Substitutions in a minibinder against tetrahydromethanopterin synthesis protein

The target is the tetrahydromethanopterin synthesis protein from Gammaproteobacteria.

Target sequence: MIHEVIVTTISKDNIVHIAPMGIKLINEQAIISPFRPSKTLDNLNFNKKATINFLDDVRVFAGIVTKYKKDWELAGNDNEDFVPRLSVANTHYNVIAKEFIDSPKRPDIKCDITFKSTNLPFLGFNRAQFSVIEASVLVSRLGMIPMDKITQEIEYLKIGIDKTSGPKELEAWGWIEKKISEFKKK

Starting binder: MTLKEIALQYLTPEKKALIIKVLKEDHGMSEKQAEDSIEARLESGNLNPAALQGSEEELREFFREQ

This is the structural model for those sequences.
């Protein structure tokens, strides 16, 4: 199973990097598989520390992929020397990289989970949140997929927005629509 | 079509050479490492269309933001 998450890492210059990615959870370990090059990989090579943020505020995914909001508020970790979490994270795990499986294409980094905390509950599935995640994937593929197909899929996904969205999902959807509209004008 | 097959429609030899140049200059990669990086991103569908269709500067920003 691949979990869609936000990984936070910190550079040698104390700059926090916020990266959406899929991770795996196996036997009390997290597997992070960043691309080369990436800031996530560089930071993990430097200090071995990451915070995995599990969240339902889909604005983080949409904001990053559309580039309309990339700087998300950070919150302190109970371990002051550890990588900050996102303030909007429902749950976060502190992880420490223990084994780098170096392959030519893409490394797998096996991390031990050293701390877990839940600050906001999971309140069940929401169709608008699902629609924002899928539409964020479509935005990442603008210019690769025919616009007719993008339009058709956005039209379907809007059903979930119309029926189940709250203010956060509407804000994220607005960024997605704006990005697609800007692409069409090119 | 797979994500890789779709991306390959936009990855001309000229664009591939430009990506390799960027990865070598800005990220210190060998040509082999740059080719492996491209292949990994193609297989995962993670090459951004803006980078594949954009200017050299947009391509440099794409990899810088990774």
């Amino acid at each position: 199973m691949i979990h869609e998450v936000i990984v936070t890492t910190i550079s040698k210059d104390n700059i926090v990097h916020i990266a959406p990615m899929g991770i795996k959870l196996i036997n009390e370990q997290a597997i992070i598989s960043p691309f080369r090059p990436s800031k996530t990989l560089d930071n993990l090579n430097f200090n071995k520390k990451a915070t995995i943020n599990f969240l339902d505020d889909v604005r983080v995914f949409a904001g990053i992929v559309t580039k309309y909001k990339k700087d998300w508020e950070l919150a302190g970790n109970d371990n002051e020397d550890f990588v900050p979490r996102l303030s909007v994270a429902n749950t976060h795990y502190n992880v420490i990289a223990k084994e780098f499986i170096d392959s030519p294409k893409r490394p797998d980094i096996k991390c031990d989970i050293t701390f877990k905390s839940t600050n906001l509950p999971f309140l069940g599935f929401n169709r608008a949140q699902f629609s924002v995640i899928e539409a964020s994937v479509l935005v990442s593929r603008l210019g690769m997929i025919p616009m007719d197909k993008i339009t058709q899929e956005i039209e379907y996904l809007k059903i979930g927005i119309d029926k189940t969205s709250g203010p956060k999902e509407l804000e994220a959807w607005g960024w997605i629509e704006k990005k697609i509209s800007e692409f069409k004008k090119k | 079509m797979t994500l890789k097959e779709i991306a390959l429609q936009y990855l001309t030899p000229e664009k591939k050479a430009l990506i390799i140049k960027v990865l070598k200059e800005d990220h210190g990669m060998s040509e082999k490492q740059a080719e492996d990086s491209i292949e990994a991103r193609l297989e995962s569908g993670n090459l951004n269309p803006a980078a594949l269709q954009g200017s050299e500067e947009e391509l440099r920003e794409f990899f810088r933001e990774q």

Every structure and binding effect described here is computed, not measured.

1. Q: Ile6, in the binder's first helix, rests against the target's Met144. Could I6M cost the binder some of its grip? A: No, the predicted grip tightens. Met6 lies against the target's Ile145 and Lys149 instead, probably because its longer, flexible side chain can reach further along this surface. The variant becomes the parent sequence.

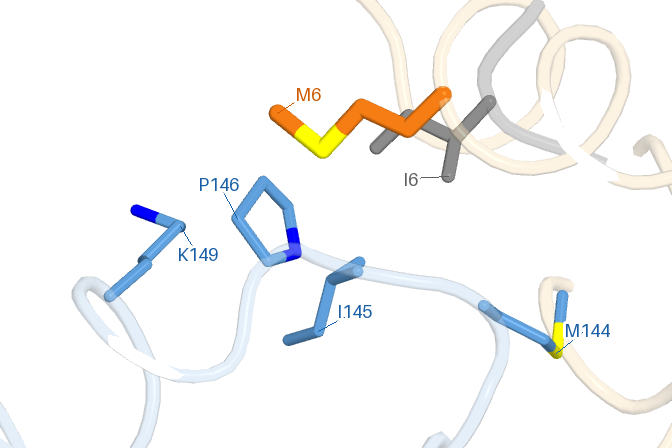
I6M beside the target's Met144, Ile145 and Lys149, with the old side chain gray, the new one orange and target residues blue. The close-ups each come from a single predicted structure, whose polar contacts are dashed; the text follows the consensus of the predictions, so the two can differ.

2. Q: Ser44, in the binder's third helix, touches the target's Phe35 and hydrogen-bonds to its Arg106. Does S44A reduce affinity? A: No, predicted affinity stays about the same. Ala44 gives up the hydrogen bond but still meets Phe35, suggesting that a small side chain is enough here. The parent sequence keeps serine.

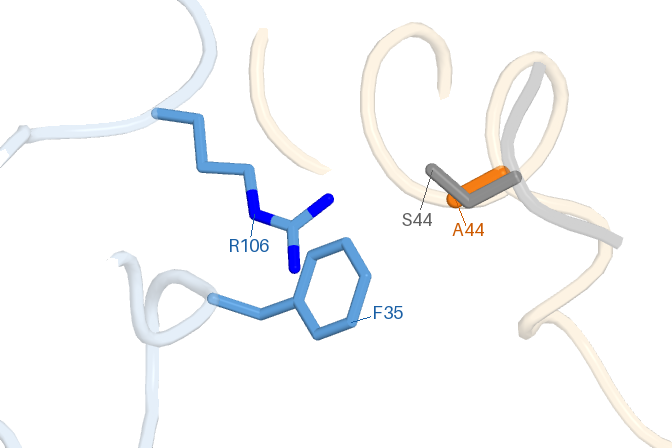
S44A with the target's Phe35 and Arg106.

3. Q: The binder's loop residue Gly45 grazes the target's Arg141 and Met144, while Gln53, in the fourth helix, grazes the target's Gly143 and Phe183. Is binding worse or better with G45S and Q53S? A: Worse, as modelled. Ser45 leans on Arg141, and Ser53 only brushes Phe183. The first helix gains contacts with target residues 144 to 146, but its Leu3 leaves Arg141. The loop may need glycine's flexibility, or position 53 may need glutamine's reach. Neither substitution is kept.

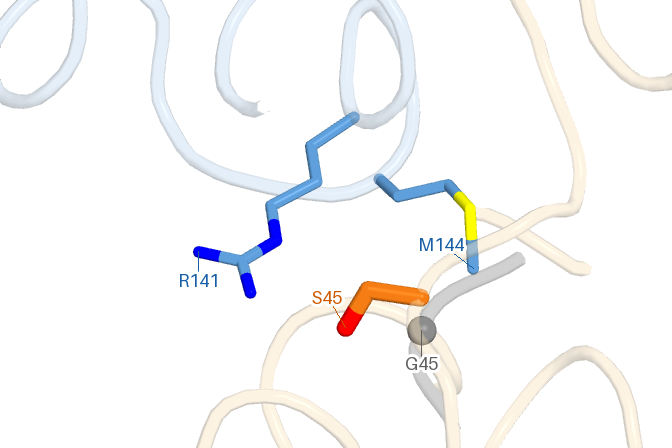
G45S with the target's Arg141 and Met144.

4. Q: Ser37, in the binder's third helix, hydrogen-bonds to the backbone of the target's Arg36. The binder's last residue, Gln66, touches the target's Ser38 and shares a backbone hydrogen bond with its Lys39. Would swapping in S37P and Q66M be an upgrade? A: No, a large predicted downgrade, and both are dropped. Met66 keeps those contacts and adds a backbone hydrogen bond to the target's His17. The new proline touches Arg36 without a hydrogen bond, and the binder's Ser44 loses its bond to the target's Arg106. Proline, which donates no hydrogen bond and strains helices, is the likelier culprit, though it is not tested alone.

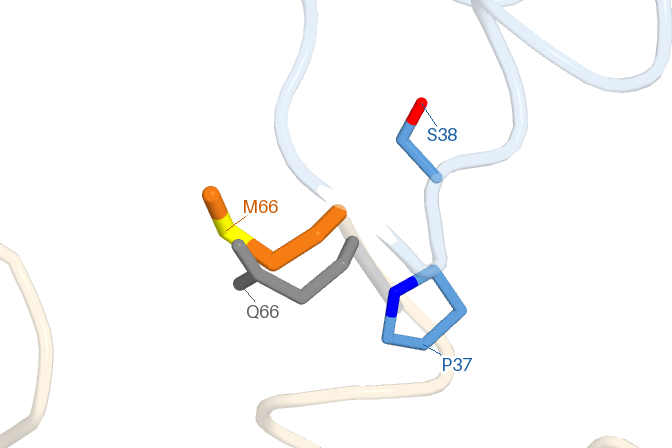
Q66M with the target's Pro37 and Ser38.

5. Q: Phe63, in the binder's fifth helix, sits against the target's Pro37. Does F63L help, hurt or make no difference? A: It hurts predicted binding. Leu63 hardly reaches Pro37, and a new contact between the binder's Tyr10 and the target's Gly143 does not compensate. Aromatic faces stack well on proline rings, which the smaller leucine probably cannot match. Phe63 stays.

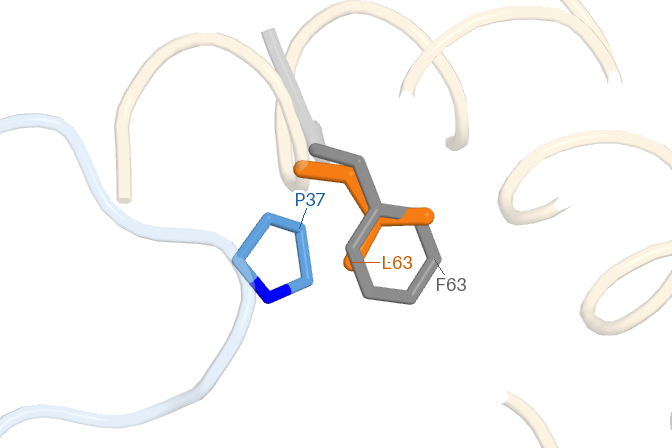
F63L with the target's Pro37.

6. Q: In the binder's third helix, Glu39 lies along the target's Lys105, while Arg41 rests on the target's Phe35 and hydrogen-bonds to the backbone of its Pro37. Are E39G and R41A together a gain or a loss? A: Seemingly a large loss in predicted binding. The variant cannot be placed reliably on the target, so its contacts are unknown. Alanine lacks arginine's reach and hydrogen-bonding group, and glycine tends to destabilize helices, so either could be responsible. The parent sequence stands.

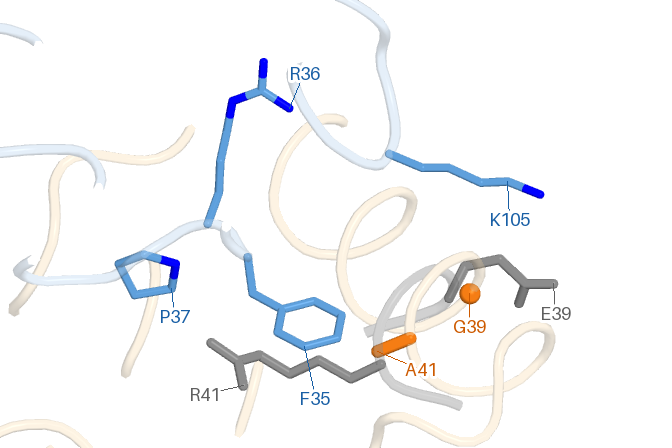
R41A and E39G, laid onto the earlier design's pose, with the target's Phe35, Arg36, Pro37 and Lys105.

7. Q: Asp36, also in the binder's third helix, touches the target's Pro104, and its neighbor Glu39 touches the target's Lys105. Could D36M with E39Y weaken the binder's hold? A: Yes, the modelled hold loosens. Met36 contacts both target residues, but Tyr39 only skims Lys105. Losing Glu39's contact, or some of the negative charge near that lysine, may outweigh what methionine adds. The pair is set aside.

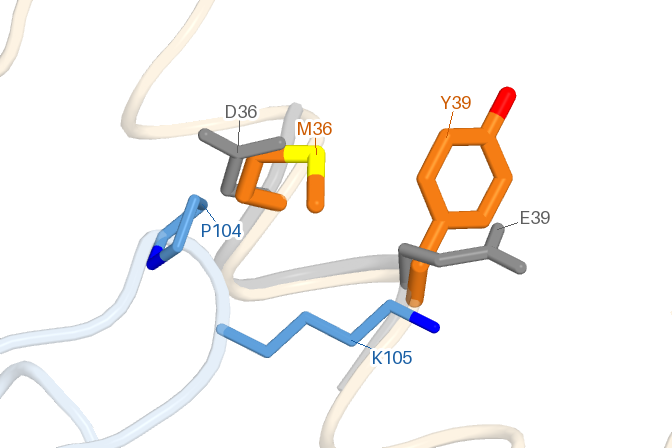
D36M and E39Y with the target's Pro104 and Lys105.

8. Q: Further along that helix, the binder's Glu43 lies against the target's Lys105 and forms a salt bridge with it. Does E43M reduce affinity? A: Yes, it reduces predicted affinity. Uncharged Met43 cannot form the bridge and scarcely meets the lysine, although the binder's Asp36 now touches it. The charge pairing seems to matter, and Glu43 remains.

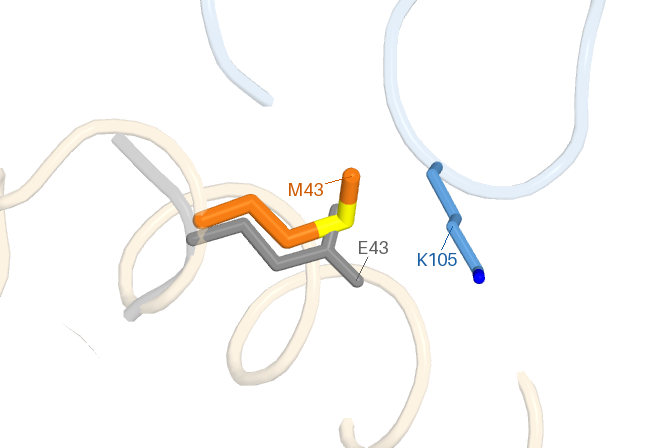
E43M with the target's Lys105.

9. Q: The binder's Asp36 touches the target's Pro104, and Pro49, in the fourth helix, touches the target's Leu142 and Gly143. Is binding worse or better with D36Y and P49Y? A: Better, by prediction, and both enter the parent sequence. Tyr36 covers Pro104 and Lys105, while Tyr49 meets Gly143 and reaches the target's Phe183. The rings plausibly bury more nonpolar surface, but the credit cannot be divided. Met36 reached the same target residues in step 7, where the partner was E39Y, so those contacts alone guarantee nothing.

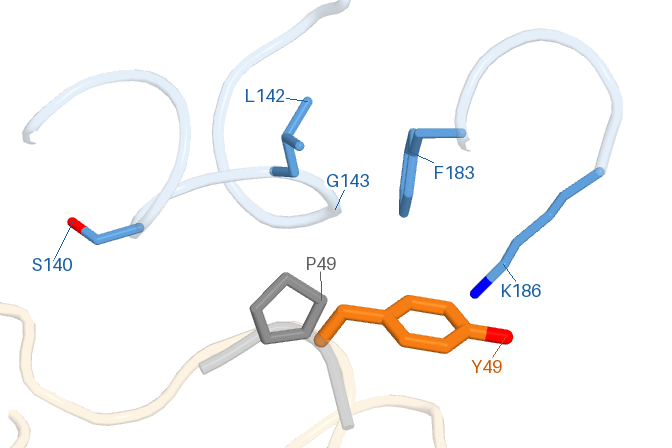
P49Y with the target's Leu142, Gly143, Phe183 and Lys186.

10. Q: Met29, in the loop after the binder's second helix, lies on the target's Arg36 and Pro37. Suppose it is swapped by M29F: is that an upgrade? A: Yes, a predicted upgrade. Phe29 has the same partners, and the binder's Met6 regains contact with the target's Lys149. A broad, nonpolar ring probably fits the proline and the arginine side chain more snugly. Phe29 joins the parent sequence.

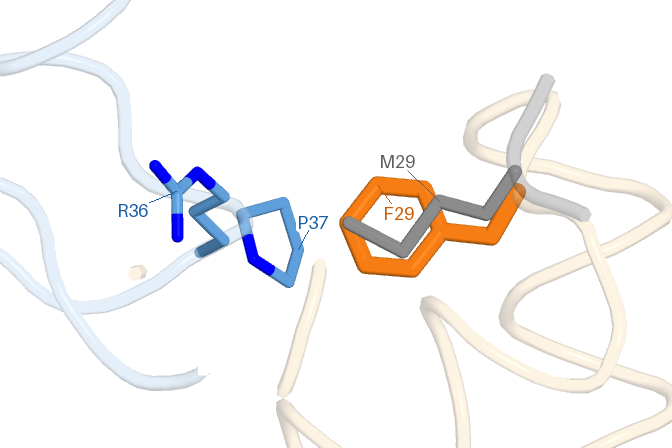
M29F with the target's Arg36 and Pro37.

11. Q: Glu65, in the binder's fifth helix, forms a salt bridge with the target's Lys67. Is E65D helpful, harmful or neutral? A: About neutral in the model. The shorter Asp65 still makes the bridge, suggesting that either acidic side chain can serve. The parent sequence retains Glu65.

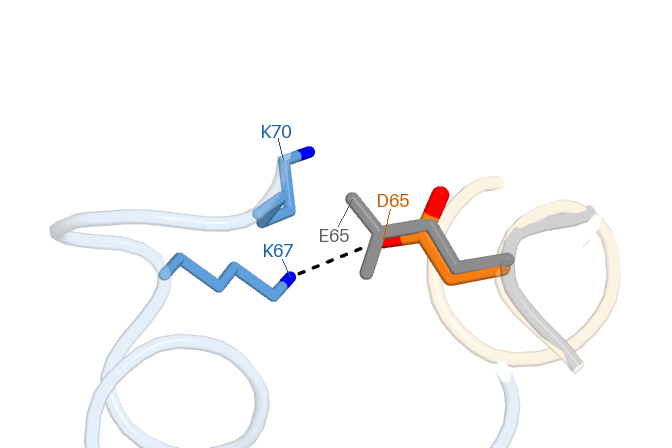
E65D with the target's Lys67 and Lys70.

12. Q: Tyr10, in the binder's first helix, presses on the target's Met144. Is Y10I a gain or a loss? A: Seemingly a loss in computed binding. Ile10 only brushes the target's Gly143 and Met144. The binder's Met6 also leaves the target's Lys149, and binder residues Ser44 and Gly45 lose the backbone hydrogen bonds they now make to the target's Arg141. The large ring may help seat this whole side of the binder. Tyr10 is kept.

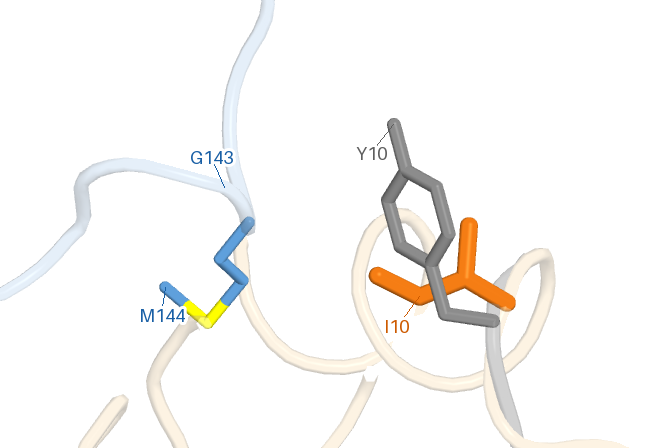
Y10I with the target's Gly143 and Met144.

13. Q: The binder's Glu43 pairs with the target's Lys105, and its Phe63 rests on the target's Pro37. Could E43R with F63L cost some grip? A: Yes, the predicted grip loosens. Arg43 puts a positive charge beside the lysine, Leu63 again falls short of Pro37, and the binder's Ala40 loses contact with the target's Arg106. Repulsion probably contributes, but F63L was unfavorable alone in step 5, so arginine's share is uncertain. Both are discarded.

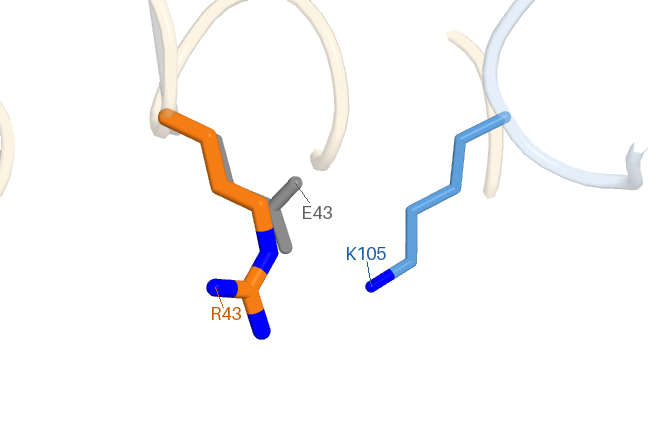
E43R with the target's Lys105.

14. Q: His27, in the binder's second helix, touches the target's Pro37. Does H27Y reduce affinity? A: No, computed affinity is essentially unchanged. Tyr27 also touches Pro37, so either ring appears adequate. The binder's Arg64 adds a backbone hydrogen bond to the target's Lys39, and its Gln66 meets the target's Ser38, without clear benefit. His27 stays.

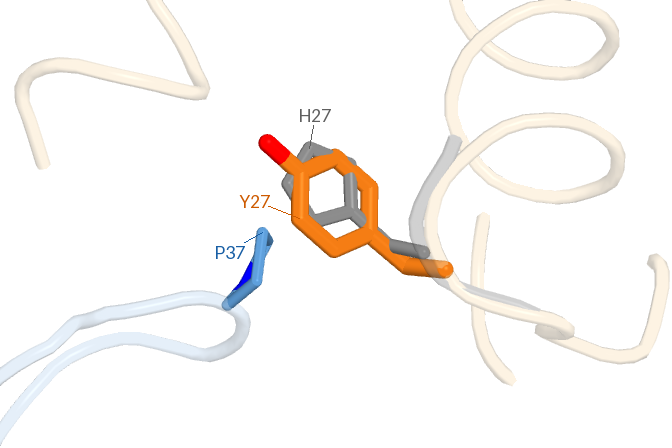
H27Y with the target's Pro37.

15. Q: The binder's Ser44 touches the target's Phe35 and makes a backbone hydrogen bond to its Arg141. Is binding worse or better with S44V? A: Worse, in the prediction. Val44 keeps both interactions, but the binder's Gly45 loses its bond to Arg141, and its Met6 leaves the target's Lys149. Since alanine was tolerated in step 2, the likely trouble is valine's branched bulk in a tight spot. Serine remains.

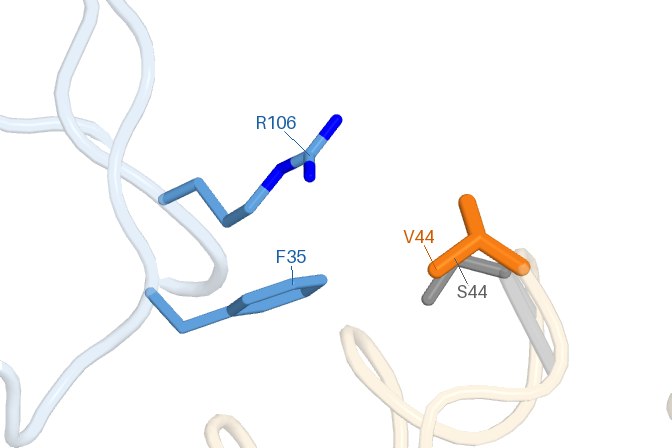
S44V with the target's Phe35 and Arg106.

16. Q: The binder's Tyr49 now lies against the target's Phe183 and Lys186 and shares a backbone hydrogen bond with its Leu142. Would Y49W be an upgrade? A: No, a predicted downgrade. Trp49 keeps these interactions and also presses on Leu142, while binder residues Glu65 and Gln66 gain polar links to the target's Lys70 and His17, respectively. However, the binder's Ser44 and Gly45 both lose their bonds to the target's Arg141. The larger ring may nudge the binder out of position, and Tyr49 is retained.

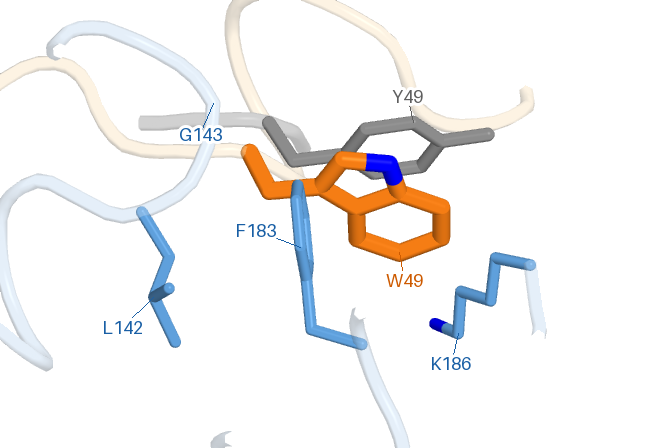
Y49W with the target's Leu142, Gly143, Phe183 and Lys186.

17. Q: The binder's Phe29 covers the target's Arg36 and Pro37. Does F29H help, hurt or make no difference? A: It hurts modelled binding. His29 touches the same pair, but the bonds from the binder's Ser44 and Gly45 to the target's Arg141 disappear, a distant effect that the local contacts do not explain. Together with step 10, this suggests a preference for a large, nonpolar ring. Phe29 stays.

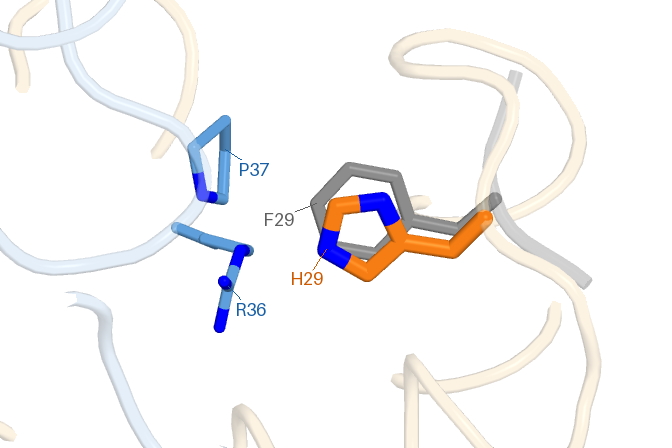
F29H with the target's Arg36 and Pro37.

The best design is the parent sequence from step 10, carrying I6M, M29F, D36Y and P49Y. Its predicted binding is far better than that of the starting binder, and its interface is modelled with confidence.

Final binder: MTLKEMALQYLTPEKKALIIKVLKEDHGFSEKQAEYSIEARLESGNLNYAALQGSEEELREFFREQ

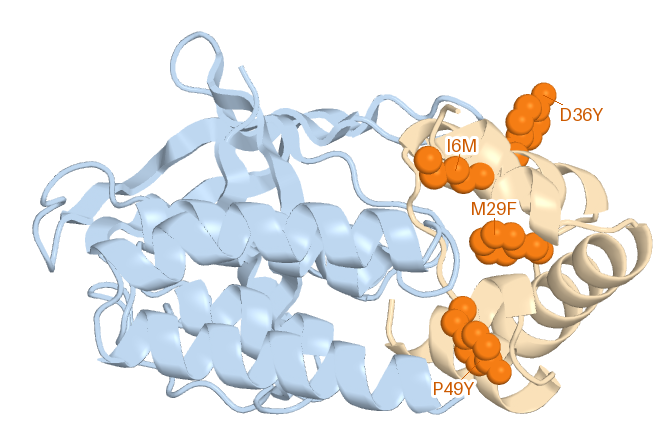
The final complex, with the target pale blue, the binder pale orange and the side chains that differ from the start as orange spheres.

What does this target want from a binder? Around its Pro37, the predictions favor phenylalanine at binder positions 29 and 63, with histidine or tyrosine at 27. Along its Met144, Ile145 and Lys149, they favor methionine at binder position 6 and tyrosine at 10. Tyrosines at binder positions 36 and 49, favored as a pair, cover the target's Pro104 and Phe183. The target's Lys105 is best met by glutamate at binder position 43, and its Lys67 by either acidic residue at 65. Binder position 44 should stay small. The binder's Ser37, Glu39, Arg41, Gly45 and Gln53 are safest kept, though each was changed only alongside another residue.

The predictions discourage trading the rings at 10 and 63 for smaller aliphatic side chains, removing or reversing the charge at 43, and placing histidine at 29, valine at 44 or tryptophan at 49. Proline or glycine within the third helix also looks risky. Extra contacts are not enough on their own: several variants with weaker predicted binding gain some, and the backbone hydrogen bonds to the target's Arg141 are a recurring loss.